# Mutating a nanobody against a Bacillales DUF4280 protein

Target, a DUF4280 domain-containing protein from Bacillales: MMLALLQVLAMGLFSPEYSYVVRGATLKCSQGTDPGILNLPWCHGVYSLDKPVMNVADHVPGVNIGCFGFCKAAGGDVCVPQTFSKWTDGKHDVLIDNEHALLSRSQLVCNRSGIITIEKDGQD

Starting nanobody (VHH): QVQLVETGGGSVQAGDSLTLSCAASERILSNSVIGWYRQVPGKEREPVAALQIVYDSTNYADSVEGRFTISRDNAKNTMYLRMSSLKPEDTAVYYCAAYQFSPRYGLTKYWGQGTQVTVSS

The target site consists of loop residues between Asp34 and Phe84, plus Ile37 on a strand. Numbering is sequential along each chain, with no antibody scheme. All structures and binding effects here are computed, not measured. Each round mutates the best design so far, the baseline, and is compared with it.

## Y99R

The starting nanobody has no reliable docked position, so its contacts are unknown. What happens when Tyr99 in CDR3 becomes a positively charged arginine?

The variant underperforms in silico and is dropped. It also fails to dock convincingly, leaving no contacts to explain the result.

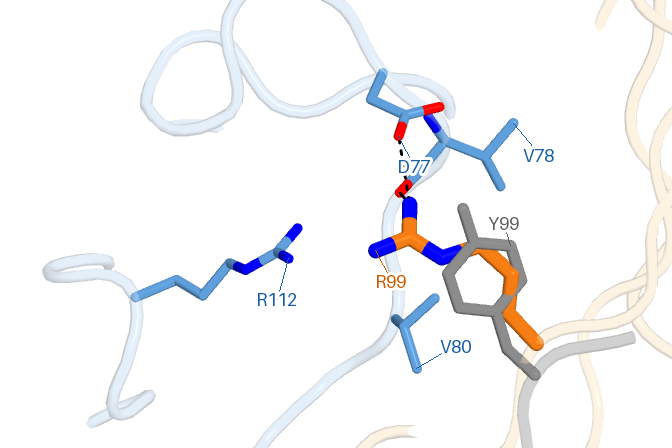
Y99R near target Asp77, Val78 and Val80, with the old side chain gray, the new one orange and target residues blue. Here and below, any dashes link polar atoms that lie close in one sampled model; the text counts only contacts that most of the models share.

## L107F

Leu107, also in CDR3, has no known partner. Does an aromatic ring here make a difference?

The variant matches the baseline in silico, and its placement remains uncertain. Leucine stays.

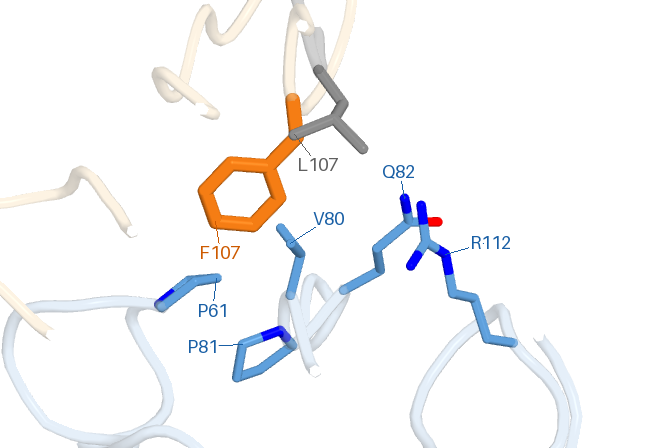
L107F near target Val80, Pro81 and Gln82.

## Q52L + Y55W

Neither Gln52 nor Tyr55 in CDR2 has assignable contacts. How does a more hydrophobic pair fare?

It underperforms in silico and is discarded. With docking still unresolved, neither mutation can be singled out.

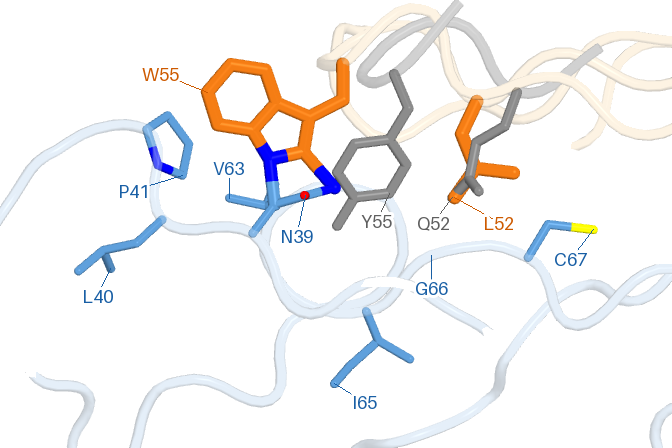
Q52L + Y55W near target Asn39, Val63 and Cys67.

## V54Y + Y55H + F101Y

Val54 and Tyr55 in CDR2 and Phe101 in CDR3 likewise lack known partners. What comes of changing them together?

The trio outperforms the start in silico and becomes the baseline, now with a credible binding mode. Tyr101 rests against target Pro61, Val80 and Pro81 and hydrogen-bonds to the Pro81 backbone. Tyr54 grazes target Asn39, while His55 makes no lasting contact. The added hydroxyl at 101 may help anchor the nanobody, but its contribution is not isolated.

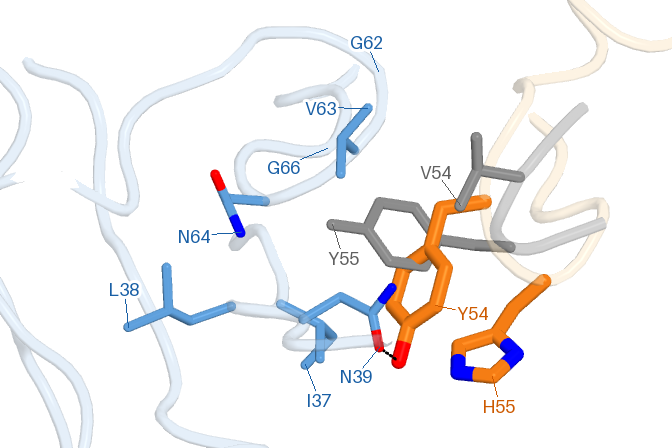
V54Y + Y55H near target Ile37, Asn39 and Val63.

## V33N

Val33 in CDR1 lies against target Val80. What does a polar amide do here?

The variant underperforms heavily in silico, and a dependable binding mode disappears. Asparagine probably suits this nonpolar neighbor poorly, so valine stays.

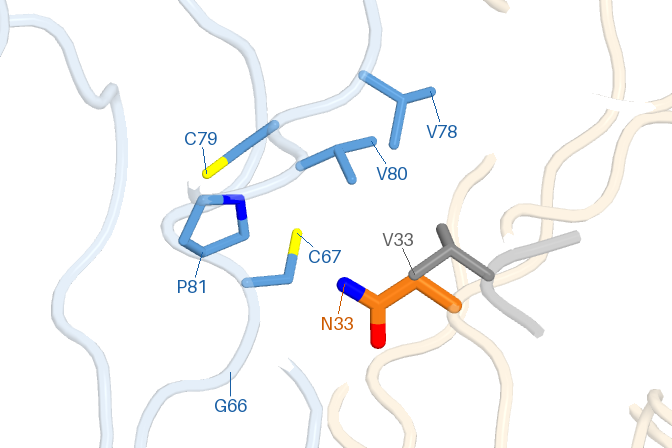
V33N near target Val78, Val80 and Pro81.

## N59D + Y101H

Asn59 in CDR2 hydrogen-bonds to target Asp34 and touches Gly69 and Phe70. Tyr101 meets target Pro61, Val80 and Pro81, bonding to the last one's backbone. How do aspartate and histidine compare?

They underperform by a wide margin in silico, with no clear docking, and are rejected. Asp59 might repel target Asp34, and the shorter His101 might miss the backbone bond; either or both could be responsible.

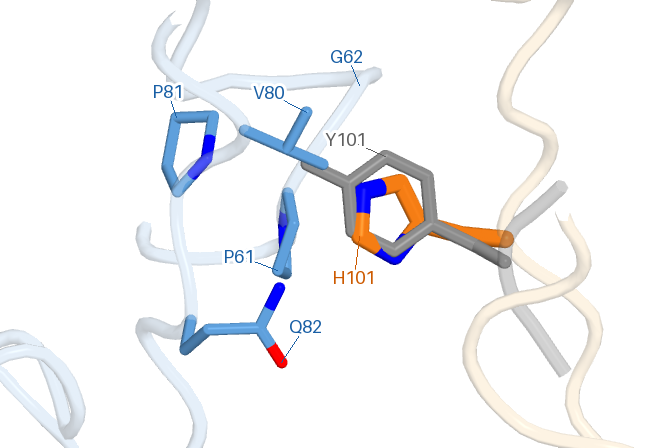
Y101H near target Pro61, Val80 and Pro81.

## Q52D

Gln52 in CDR2 leans on target Cys67. What follows from a shorter, acidic side chain?

Asp52 outperforms glutamine in silico and is carried forward. It keeps the contact and adds a hydrogen bond to the Cys67 backbone, plausibly because its carboxylate is well placed to accept one. His55 now reaches target Val63, although Val33 leaves target Val80 and Asn59 loses its bond to target Asp34.

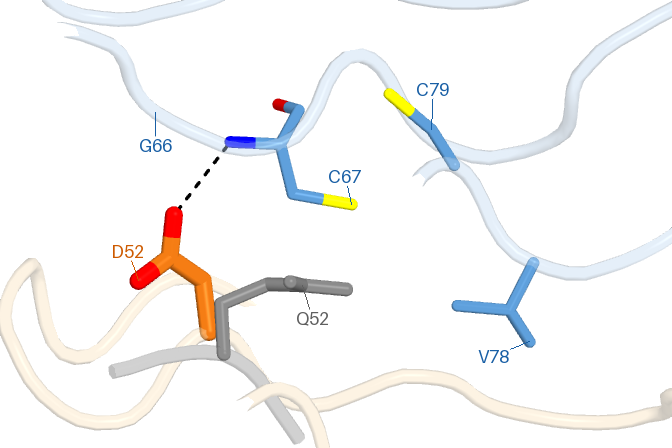
Q52D near target Gly66, Cys67 and Val78.

## D56G

Asp56 in CDR2 has no consistent contact with the target. Does removing its side chain matter?

In silico, Gly56 outperforms the baseline and is adopted. It makes no regular contact either, so the interface offers no explanation. Glycine may let the loop bend more comfortably.

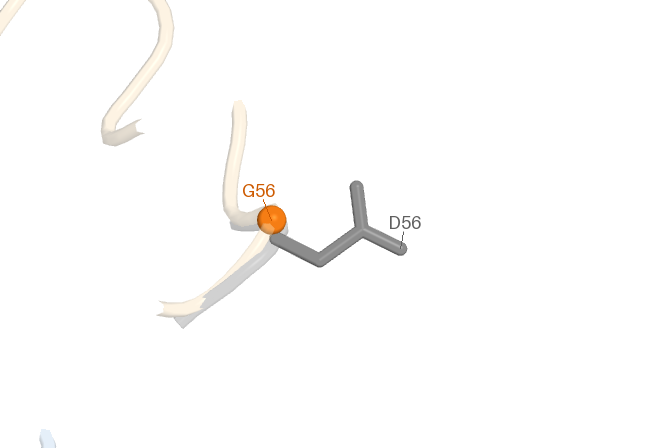
D56G, with no target residue close enough to be drawn.

## D52N + Y101F

Asp52 bonds to the target's Cys67 backbone. Tyr101 bonds to the Pro81 backbone and here touches target Pro61, Val80 and Phe84. What is the effect of similarly shaped replacements?

The pair underperforms severely in silico, loses its defined placement and is dropped. Phenylalanine lacks the hydroxyl, and asparagine is a weaker acceptor than aspartate. The backbone bonds may therefore matter, though the two effects cannot be separated.

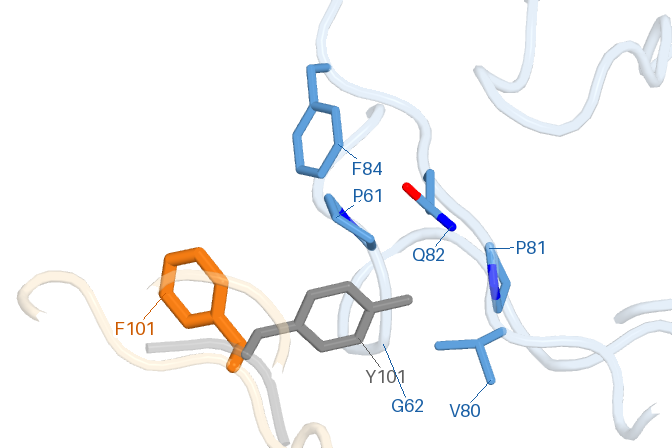
Y101F near target Pro61, Val80 and Pro81, with the variant laid onto the earlier design's pose.

## A50V + D52Q + Y99F

Ala50 in CDR2 touches target Val78, and Asp52 bonds to target Cys67. Tyr99 hydrogen-bonds to target Asp77 and contacts Val80. How does this triple mutation fare?

It greatly underperforms in silico, with no trustworthy docking, and is set aside. Gln52 reverses an earlier gain, Val50 may crowd target Val78, and Phe99 cannot form the Asp77 bond. The share of each is unknown.

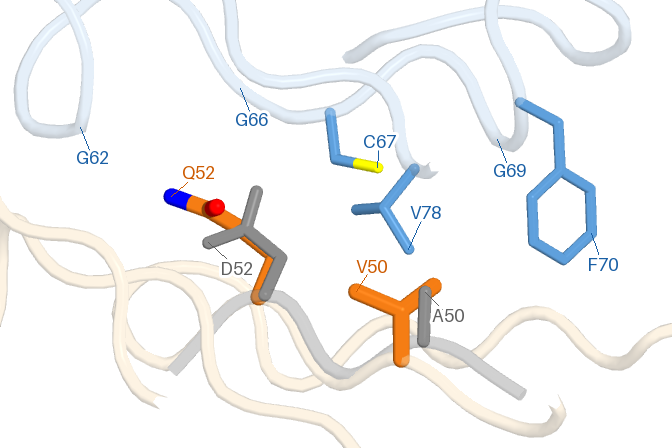
A50V + D52Q near target Cys67, Phe70 and Val78.

## Y99H

Tyr99 still bonds to target Asp77 and sits beside Val80. What does a smaller ring do?

Histidine outperforms tyrosine in silico and joins the baseline. It gives up the Asp77 bond but nestles against both target Val78 and Val80. A compact ring seems to fit these valines better, and that bond is evidently dispensable.

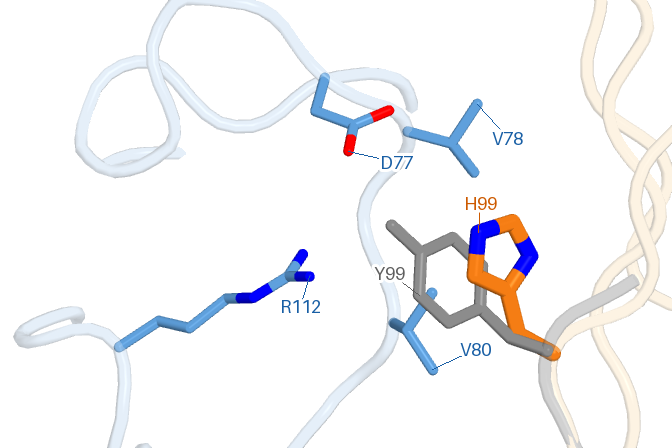
Y99H near target Asp77, Val78 and Val80.

## H55N

His55 now lies against target Ile37, Asn39 and Val63 and hydrogen-bonds to the Val63 backbone. How does asparagine, another polar residue, compare?

It underperforms sharply in silico, so histidine stays. Asn55 holds no stable contact, and Asn59 loses touch with target Phe70. The amide probably lacks the reach and flat surface this spot needs.

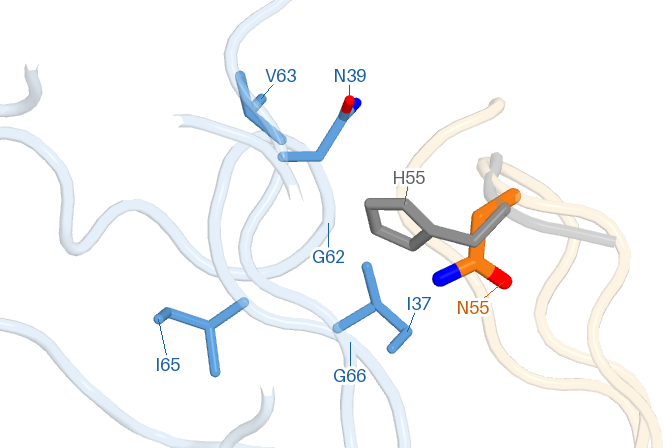
H55N near target Ile37, Asn39 and Val63.

## G35N

Gly35 in CDR1 only brushes target Val78. What happens when it gains a side chain?

The variant underperforms drastically in silico and no longer docks reliably. There may be too little room beside target Val78, or the nanobody's own fold may need glycine, which is retained.

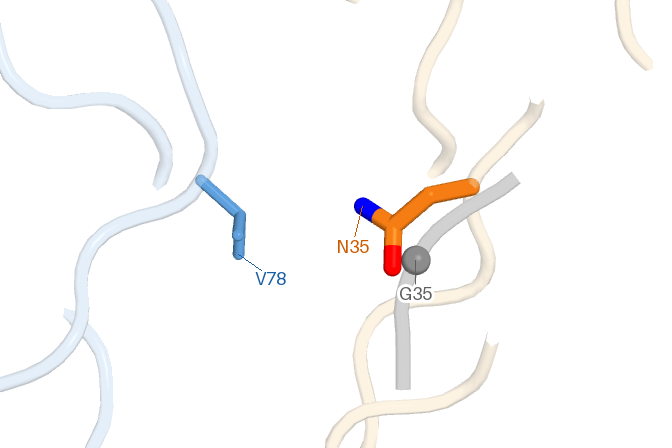
G35N near target Val78.

## N59L

In this baseline, Asn59 again bonds to target Asp34 while touching Gly69 and Phe70. How does nonpolar leucine fare?

Leu59 underperforms in silico and is not kept. It retains target Gly69 and Phe70 and adds Val78, but loses the Asp34 bond. Elsewhere, His55 shifts its backbone bond from target Val63 to Ile37, Tyr54 replaces Asn31 against target Gly62, and framework Pro47 leaves target Asp77. The extra hydrophobic contact apparently fails to offset the lost bond and rearrangement.

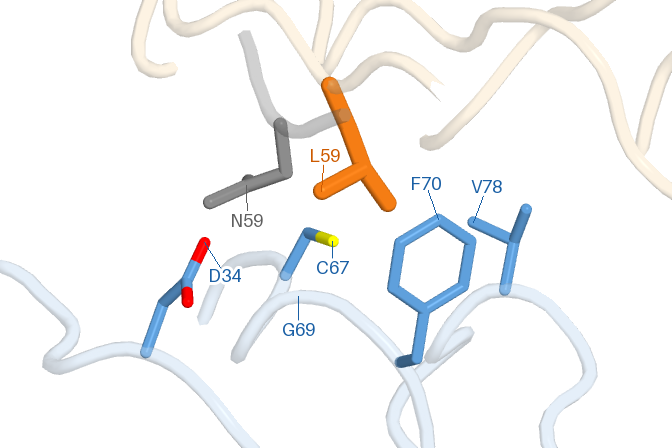
N59L near target Asp34, Gly69, Phe70 and Val78.

## S57T + R104D

Neither Ser57 in CDR2 nor Arg104 in CDR3 regularly meets the target. What do an added methyl and a charge reversal bring?

Together they outperform the baseline in silico, and both are kept. Neither new residue makes lasting contact. Tyr105 gains target Phe84, while Asn59 loses target Phe70 and Leu107 loses target Gln82. The benefit may be indirect, through loop shape or charge, and cannot be assigned to either mutation.

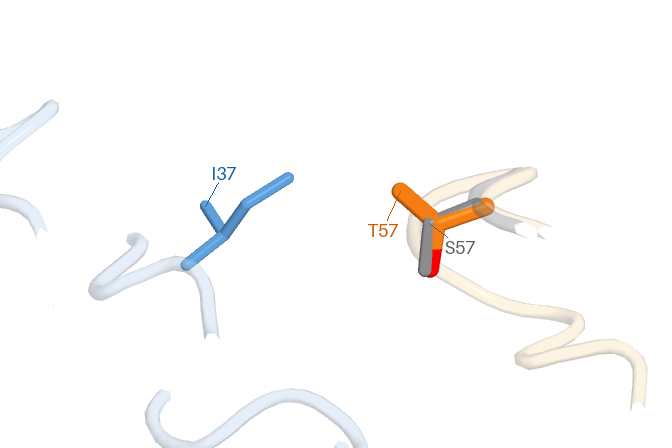
S57T near target Ile37.

## H55F + H99Y

His55 touches target Ile37, Asn39 and Val63, with a backbone bond to Val63, while His99 covers target Val78 and Val80. What happens with larger rings at both?

The pair underperforms in silico, and the histidines remain. Phe55 extends its contacts to target Ile65 and Gly66 but cannot make the backbone bond. Tyr99 trades target Val78 for the Asp77 bond. Tyr54 leaves target Pro41 and bonds to Asn39, and Asn59 regains target Phe70. Reversing the earlier gain at 99 could explain the decline, so the effect of Phe55 is uncertain.

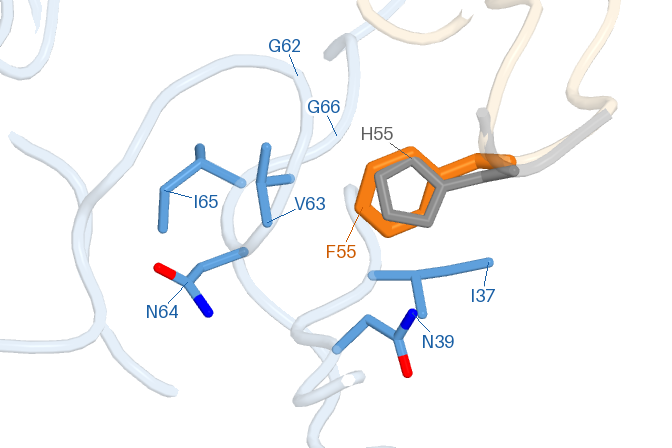
H55F near target Ile37, Val63, Ile65 and Gly66.

## Y101Q

Tyr101 rests on target Pro61, Val80 and Pro81 and bonds to the Pro81 backbone. How does a flexible amide compare?

Glutamine performs about level with tyrosine in silico, so the baseline stands. Gln101 keeps the backbone bond, adds a bond to target Gln82 and touches Phe84. Val33 gains contact with target Val78 as framework Tyr37 loses it. Reaching the Pro81 backbone may matter more than having a ring.

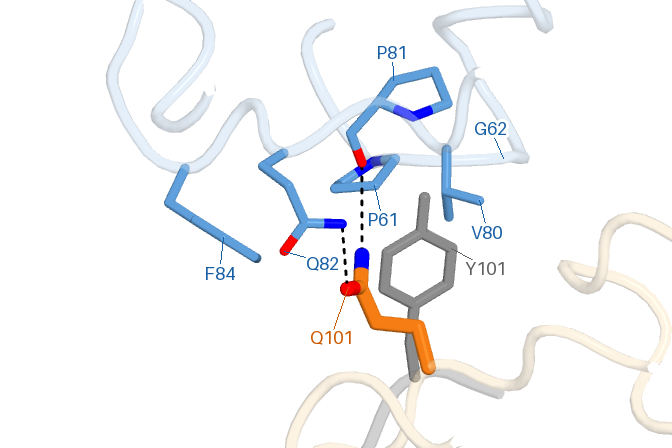
Y101Q near target Pro81, Gln82 and Phe84.

## What this target wants

The best design carries Q52D + V54Y + Y55H + D56G + S57T + Y99H + F101Y + R104D. It far outperforms the start in silico, with a confidently predicted interface.

Final nanobody: QVQLVETGGGSVQAGDSLTLSCAASERILSNSVIGWYRQVPGKEREPVAALDIYHGTTNYADSVEGRFTISRDNAKNTMYLRMSSLKPEDTAVYYCAAHQYSPDYGLTKYWGQGTQVTVSS

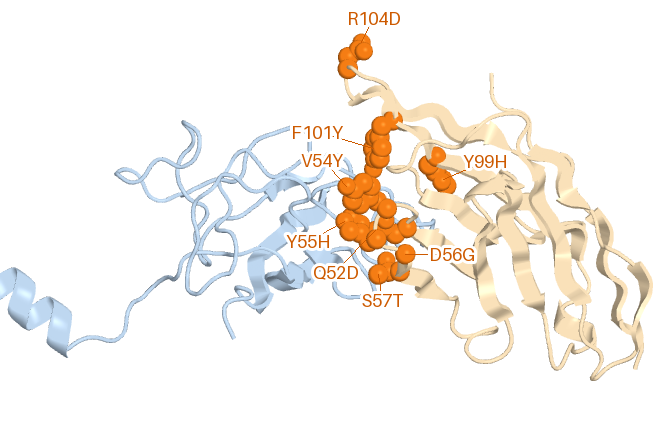
The whole final complex, with the target pale blue, the nanobody pale orange and side chains that differ from the start as orange spheres.

The predictions favor side chains that reach the target's backbone: an acidic acceptor at nanobody position 52 for Cys67, a polar ring at 55 for Val63, and a long hydrogen-bond donor, tyrosine or glutamine, at 101 for Pro81.

They also favor a close fit around target Val78 and Val80, supplied by the nanobody's compact His99 with Ala50, Tyr37 and Leu107. Its Tyr37 and Lys109 meet target Asp77 through a hydrogen bond and a salt bridge, while Tyr54 and Tyr105 cover target Pro41 and Phe84, though none of these contacts is tested alone. Away from direct contact, Gly56 and the Thr57 and Asp104 pair are preferred.

The mutations the predictions advise avoiding are asparagine at nanobody position 33, 35 or 55 and leucine in place of polar Asn59. Arginine at 99 is also disfavored, though only in the starting design. Touching more of this target does not by itself improve predicted binding.